The target is NusB, a bacterial transcription antitermination protein, here from Actinomycetaceae.

Target sequence: MSNEERTQQRRNNGRKGRSLQRQRALDVLYEADVRGAEHDLASLLEERSQLSPSQQPIQKYGQLIVSTYAEWADDVDSMIEAASPQWALARMSVVDRNLLRIGATELMYLDVPTAIVVKEITALVRDFSTDKAVGFTMGVLNRIAEIRSEETSGRDTSE

Starting design, an 87-residue minibinder: MSKSQEDLVEEVYDLIDDFKIEEVKQMDPNDPKADEKIKKAVEEFKKKIFKKYDLDESNKEYIKKEFEELLKDLMFFKDYIKEQGKR

Predicted complex (target, then binder):
Amino acid sequence: MSNEERTQQRRNNGRKGRSLQRQRALDVLYEADVRGAEHDLASLLEERSQLSPSQQPIQKYGQLIVSTYAEWADDVDSMIEAASPQWALARMSVVDRNLLRIGATELMYLDVPTAIVVKEITALVRDFSTDKAVGFTMGVLNRIAEIRSEETSGRDTSE
Amino acid sequence: MSKSQEDLVEEVYDLIDDFKIEEVKQMDPNDPKADEKIKKAVEEFKKKIFKKYDLDESNKEYIKKEFEELLKDLMFFKDYIKEQGKR
């Protein structure tokens, strides 16, 4: 790894691989959210996938997260609200709701085990939000996993 | 066609993430030999990666640290899954 790559790794809080791509997905979703540009998410993703003198691009796994969320956004947001009935998405911080969108997308559509999603997302919450938000986001993600397990395991084969 | 060191490292990171997913899906946290099985699986995987990928010395050291973190993560996930099973 070159000296430039080592310096960039320190600026990324040492994240690499898919952990880094989750952080990049947050950057894209955060930008779209604060700009009210959710309709333009595919265009923003394309722009942020290009090489830039000032920023490293979002790469394959981060692109997959963002594009999957964009495709299923209504289902993902509805699941998060079902898992947090006392706290609507609009009342969450921008960081917290978009990290939940990433985690829910991974749980619902990308076949990532709950243990991994919870660890990865709560690490980002701790770095970019508050320690108090860690327990909240962990609880929401675990609840989503429970709901998905009940729905996807099929009630079908016991008969 | 030769690949850059950066390309090789990215492939290795992706394989590490895939390995983590598969180990979490198949581990039995209540197996009294779970720790031994996880350590053995990580060591065998590490040997395969270093045999397959011609990494330079700085990247070898980086990836060795990643394997140490992988083992810690798998032990954390084992405990997490065990605790979830009590609910």
């Amino acid at each position: 790894m070159s000296n430039e790559e080592r310096t960039q790794q320190r600026r990324n809080n040492g994240r690499k691989g898919r952990s880094l791509q989750r952080q990049r997905a947050l950057d894209v979703l955060y930008e779209a959210d604060v700009r009210g540009a959710e309709h333009d998410l595919a265009s923003l993703l394309e722009e942020r996938s290009q090489l830039s003198p000032s920023q490293q691009p979002i790469q394959k796994y981060g692109q997959l997260i963002v594009s999957t969320y964009a495709e299923w956004a209504d289902d993902v947001d509805s699941m998060i609200e079902a898992a947090s009935p006392q706290w609507a998405l609009a009342r969450m911080s921008v960081v917290d709701r978009n990290l939940l969108r990433i985690g829910a997308t991974e749980l619902m559509y990308l076949d990532v085990p709950t243990a991994i999603v919870v660890k990865e997302i709560t690490a980002l919450v701790r770095d970019f939000s508050t320690d108090k938000a860690v327990g909240f986001t962990m609880g929401v993600l675990n609840r989503i996993a429970e709901i998905r397990s009940e729905e996807t395991s099929g009630r079908d084969t016991s008969e | 066609m030769s690949k850059s060191q950066e390309d090789l490292v990215e492939e290795v990171y992706d394989l590490i993430d895939d390995f983590k997913i598969e180990e979490v899906k198949q581990m039995d946290p209540n197996d009294p030999k779970a720790d031994e099985k996880i350590k053995k699986a990580v060591e065998e995987f590490k040997k395969k990666i270093f045999k397959k990928y011609d990494l330079d010395e700085s990247n070898k050291e980086y990836i060795k640290k990643e394997f140490e973190e992988l083992l810690k993560d798998l032990m954390f996930f084992k405990d997490y899954i065990k605790e979830q099973g009590k609910r």

The site takes in the target's basic Lys16 and Arg18, a loop bearing Asp111 and Pro113, a helical surface including Ala115, Ile116, Val118 and Lys119, and nearby Asn142. The binder faces it with helices 1 and 3. All structures and binding effects here are computed, not measured, and may be mistaken. Each candidate alters the working design, the best so far, and all mutations are in the binder.

Tyr62 rests against the target's Lys16, Phe77 covers its Ala115, Ile116 and Lys119, and Phe67 makes no lasting contact. After Y62E/F67V/F77S, does the binder attach better? No, it is predicted to attach far less well. No reliable bound arrangement emerges. Serine is probably too small and polar to cover the nonpolar patch under Phe77, though the other mutations may contribute.

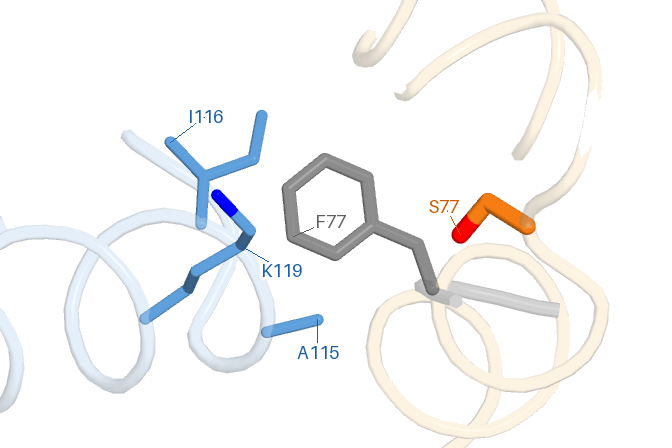
F77S on the earlier pose beside target Ala115, Ile116 and Lys119, with the old side chain gray, the new one orange and target residues blue. Throughout, dashed lines are the polar contacts of just the one model drawn; the discussion ignores those that don't recur across predictions.

Tyr13 lies against the target's Lys16 and Gly17, Lys20 against its Ile116, and Phe76 against its Lys119. What is the likely effect of Y13R/K20I/F76R? Likely a large loss in binding. The binder sits differently: Arg13 hydrogen-bonds to the target's Ser19, Ile20 meets its Lys119, and Arg76 touches its Met138 while approaching its Arg126. Adding positive charge beside this basic surface may cause repulsion.

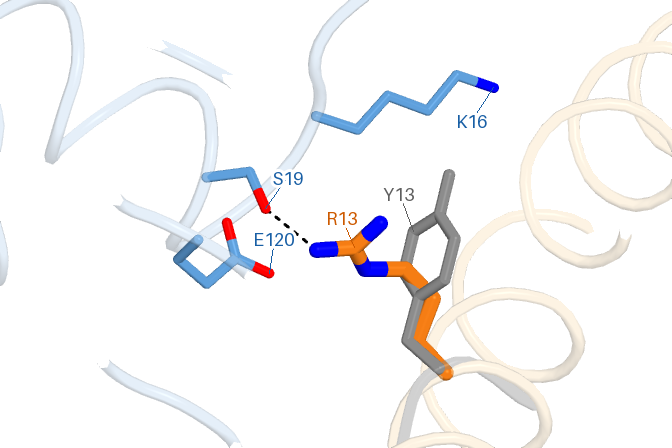
Y13R near target Lys16, Ser19 and Glu120, with the old binder overlaid on the new pose.

Val24 nestles against the target's Pro113 and Ile116, while Glu6 and Arg87 have no regular partners. Is E6H/V24W/R87D likely to strengthen binding? No, it probably weakens it greatly. The binder finds no convincing placement. Only position 24 was in steady contact, so a reasonable guess is that tryptophan overfills a space suited to valine.

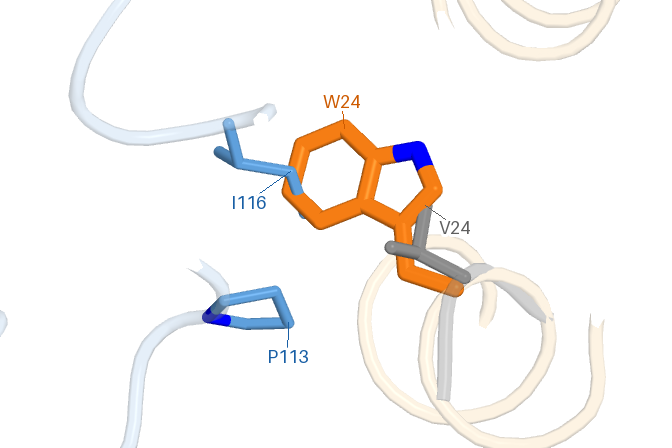
V24W on the earlier pose beside target Pro113 and Ile116.

Asp14 forms a salt bridge with the target's Arg18, and Asp17 lies against that arginine and hydrogen-bonds to its backbone. Tyr80 touches the target's Ala115 and Val118 and hydrogen-bonds to its Asn142. Does D14N/D17K/Y80F make a better, worse or equivalent binder? A far worse binder, by prediction. Its position becomes uncertain. Removing two negative charges and placing a lysine beside Arg18 could explain this, as could losing the tyrosine hydroxyl.

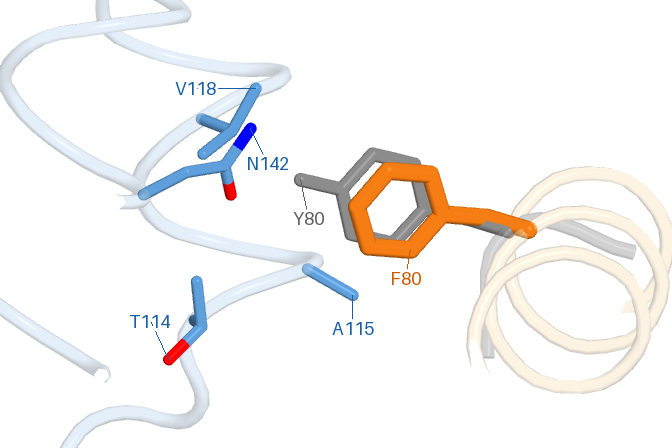
Y80F on the earlier pose beside target Thr114, Ala115, Val118 and Asn142.

Ile21 touches the target's Pro113, Tyr80 spans its Ala115, Val118 and Asn142, and Glu6 is free. Is E6S/I21M/Y80R harmful or helpful? Very harmful, the prediction suggests. Ser6 stays free, Met21 reaches the target's Val112, Pro113 and Ile116, and Lys25 gains a hydrogen bond to the backbone of its Asp111. Arg80, however, only grazes the target's Val118 and Met138. Losing the tyrosine's packing and hydrogen bond may outweigh those additions.

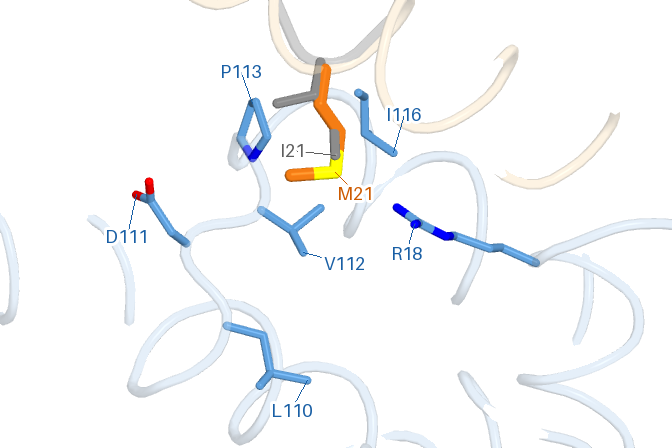
I21M among target Arg18, Asp111, Val112, Pro113 and Ile116.

Glu66 lies along the target's Lys16 and pairs with its charge, Ile21 meets its Pro113, and Glu6 has no partner. Does the binder hold on better after E6D/I21E/E66L? No, its predicted hold is much weaker. Glu21 touches the target's Pro113 and Ile116 and bridges to its Arg18, but Asp14 loses its own bridge there. Leu66 leaves Lys16, and Asp6 approaches the target's like-charged Glu5. One new ion pair seemingly cannot offset these costs.

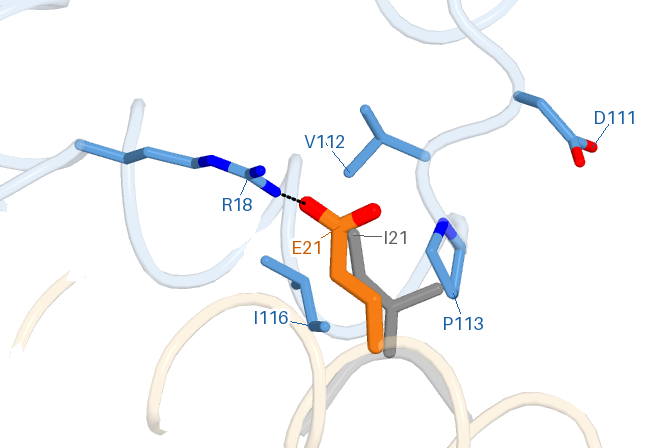
I21E near target Arg18, Pro113 and Ile116.

Lys25 forms a salt bridge with the target's Asp111 and touches its Pro113, Tyr62 leans on its Lys16, and Val12 is outside the interface. What should we expect from V12I/K25R/Y62L? Likely a gain in binding. Arg25 keeps the bridge and adds a hydrogen bond to the Asp111 backbone, while Ile21 now also reaches the target's Ile116. Leu62 only brushes Lys16, and Ile12 stays clear. Arginine's broad hydrogen-bonding tip may help, though its effect is not isolated. This candidate becomes the working design.

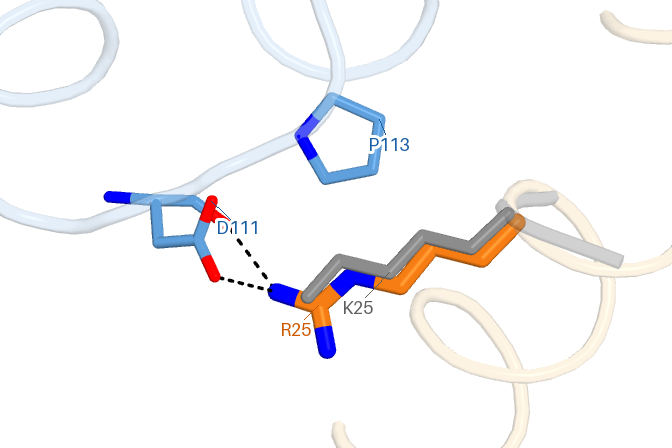
K25R beside target Asp111 and Pro113.

Val24 meets the target's Pro113 and Ile116, Arg25 holds its Asp111, and Phe76 lies on its Lys119. Is V24L/R25Q/F76A likely to tighten binding? No, it probably weakens it sharply. No dependable complex is obtained. Glutamine lacks the charge for a salt bridge, alanine offers Lys119 little surface, and leucine may crowd valine's place.

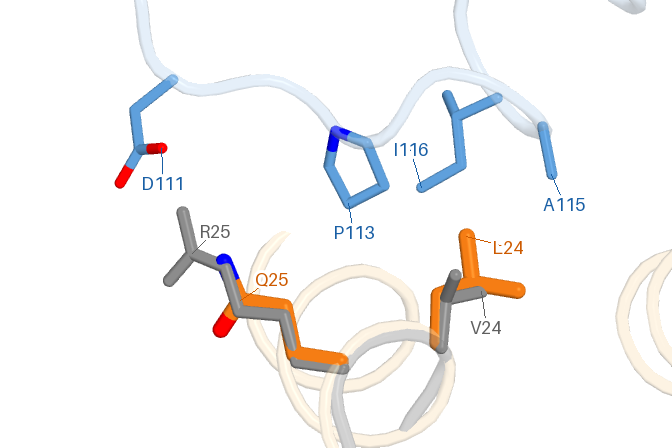
V24L and R25Q on the earlier pose beside target Asp111, Pro113, Ala115 and Ile116.

Glu66 pairs with the target's Lys16, Phe77 covers its Ala115, Ile116 and Lys119, and Tyr80 meets its Ala115, Val118 and Asn142. Is the binder better, worse or equivalent with E66Y/F77W/Y80H? Far worse, as modelled. Where it would sit is unclear. All three new residues are aromatic, but tryptophan may be too wide, histidine too short to reach Asn142, and tyrosine cannot replace an acid's charge.

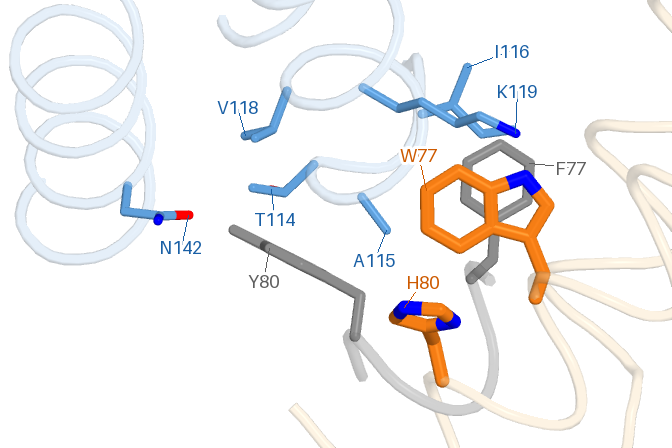
F77W and Y80H near target Ala115, Ile116, Val118, Lys119 and Asn142.

Asp17 hydrogen-bonds to the backbone of the target's Arg18, Tyr80 reaches its Ala115, Val118 and Asn142, and Glu6 is unengaged. Does E6F/D17Q/Y80Q harm or help? It is predicted to do great harm. Gln17 still touches Arg18 but loses the hydrogen bond, and neither Gln80 nor Phe6 keeps steady contact. Asp14's bridge to Arg18 and Ile21's contact with the target's Ile116 also disappear, suggesting that both helices loosen.

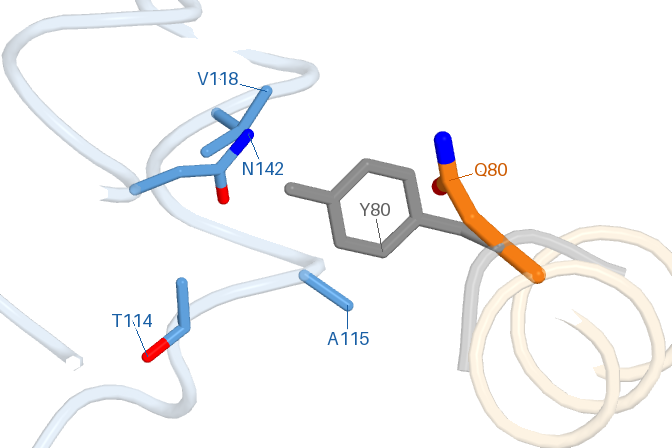
Y80Q near target Thr114, Ala115, Val118 and Asn142.

Tyr13 rests on the target's Lys16 and Gly17, Glu66 bridges to that lysine, and Phe76 meets the target's Lys119. After Y13L/E66D/F76Y, does the binder attach better? No, it is predicted to attach about as before. Leu13 covers the same residues, Asp66 keeps the salt bridge, and Tyr76 lies against Lys119. Each replacement seems to retain enough of the original chemistry. The working design stays unchanged.

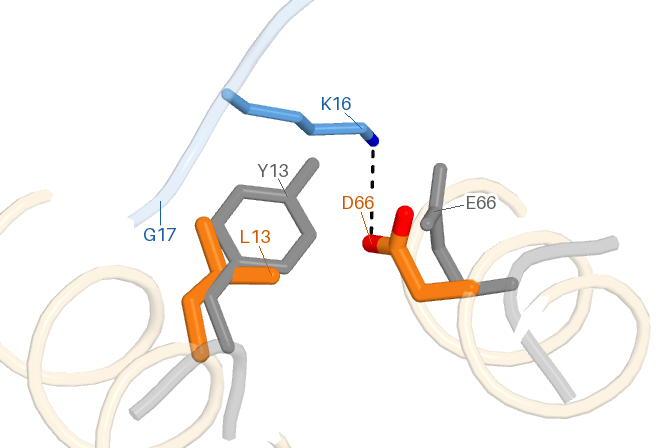
Y13L and E66D beside target Lys16 and Gly17.

Ile21 touches the target's Pro113 and Ile116, Arg25 grips its Asp111, and Phe77 lies over its Ala115, Ile116 and Lys119. What is the likely effect of I21L/R25K/F77W? Likely a steep loss in binding. No trustworthy arrangement results, although the mutations look conservative. Lys25 merely restores the starting residue, so suspicion falls on altered shape at 21 or 77.

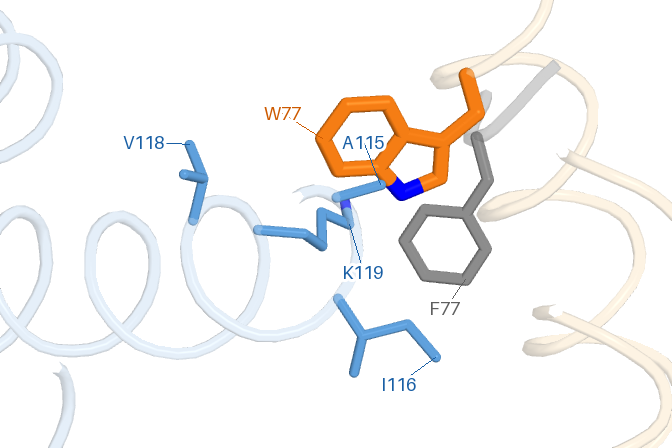
F77W near target Ala115, Ile116, Val118 and Lys119.

Asp17 hydrogen-bonds to the backbone of the target's Arg18, Asp18 pairs with its charge, and Glu66 pairs with the target's Lys16. Is D17S/D18Q/E66D likely to strengthen binding? No, it probably weakens it severely. The binder has no well-defined placement. Since Asp66 appeared in a neutral candidate, stripping the acids from around Arg18 is the likelier cause.

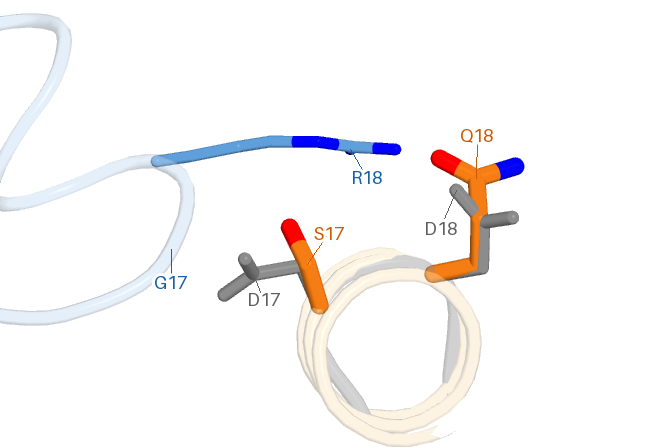
D17S and D18Q on the earlier pose beside target Gly17 and Arg18.

Ile21 meets the target's Pro113 and Ile116, Arg25 its Asp111, and Tyr80 its Ala115, Val118 and Asn142. Does I21A/R25P/Y80F give a better, worse or equivalent binder? A much worse one, by prediction. Ala21 hardly reaches its partners, Pro25 touches Pro113 without holding Asp111, and Lys20 leaves Ile116. Phe80 still packs, also reaching the target's Thr114, but cannot hydrogen-bond to Asn142. Proline may additionally distort helix 1.

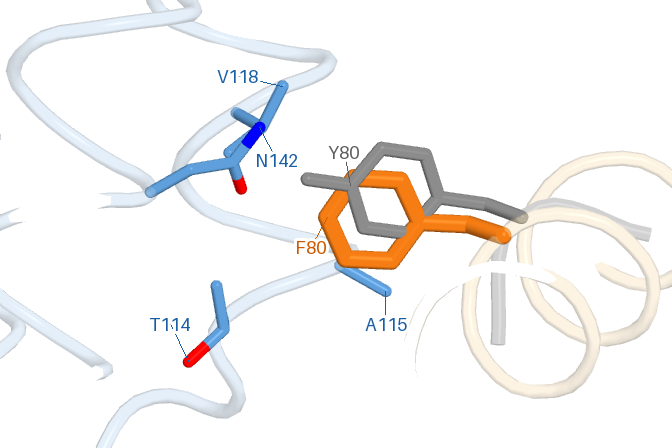
Y80F beside target Thr114, Ala115, Val118 and Asn142.

Tyr13 covers the target's Lys16 and Gly17, Arg25 bonds with its Asp111, and Arg87 is free. Is Y13F/R25Y/R87G harmful or helpful? Harmful, the prediction indicates. Phe13 keeps the same contacts and Gly87 stays free. Tyr25 hydrogen-bonds to both the side chain and backbone of Asp111 and touches the target's Pro113, but the salt bridge is gone. Hydrogen bonds alone may not replace that charge pairing.

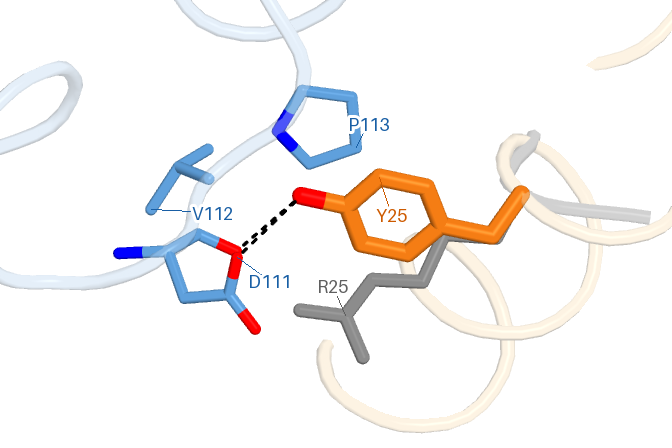
R25Y beside target Asp111, Val112 and Pro113.

Leu62 skims the target's Lys16, Phe76 lies against its Lys119, and Gly85 has no lasting contact. After L62E/F76W/G85E, does the binder attach better? Yes, it is predicted to. Glu62 forms a salt bridge with Lys16, Trp76 lies on Lys119, and Tyr80 extends its contact to the target's Thr114. Glu85 makes no steady contact but may stabilize the helix better than glycine. Credit cannot be divided, though the result suggests that Glu62 was not the main problem in Y62E/F67V/F77S. These mutations are carried forward.

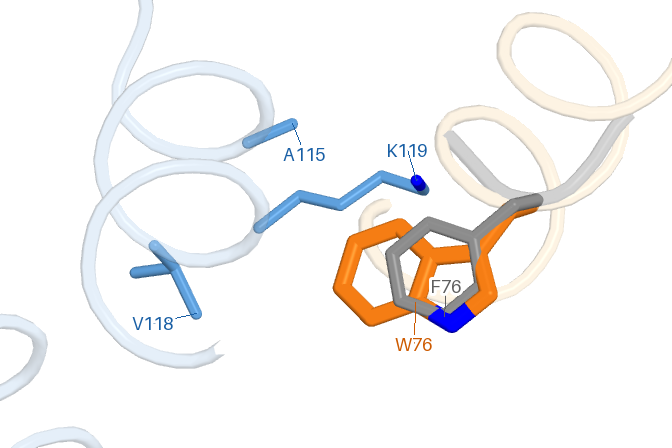
F76W beside target Ala115, Val118 and Lys119.

That candidate is the best overall. It differs from the start by V12I/K25R/Y62E/F76W/G85E, is predicted to bind better, and has a confidently modelled interface.

Final design: MSKSQEDLVEEIYDLIDDFKIEEVRQMDPNDPKADEKIKKAVEEFKKKIFKKYDLDESNKEEIKKEFEELLKDLMWFKDYIKEQEKR

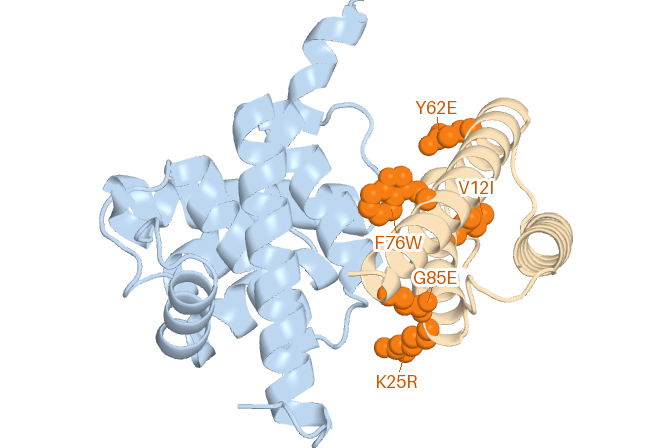
The final complex, with the target pale blue, the binder pale orange and side chains that differ from the start as orange spheres.

The predictions favor a binder that surrounds a closely fitted nonpolar center with complementary charges. Its Ile21, Val24 and Phe77 cover the target's Pro113, Ala115 and Ile116, with Ile81 also touching Ala115. Its Tyr80 supplies a ring for the target's Thr114, Ala115 and Val118 and a hydroxyl for Asn142. Every candidate altering position 21, 24, 77 or 80 is predicted to be much weaker, though always with other mutations present.

Around that center, the predictions favor binder aspartates at 14, 17 and 18 for the target's Arg18, an acid at 62 or 66 for its Lys16, and arginine at 25 for its Asp111. The target's Lys119 suits the binder's Asp73 together with an aromatic ring at 76, while binder position 13 appears to accept tyrosine or leucine. They argue against resizing the central side chains, removing the acids near Arg18, giving up the positive charge at 25, or adding basic residues opposite the target's own.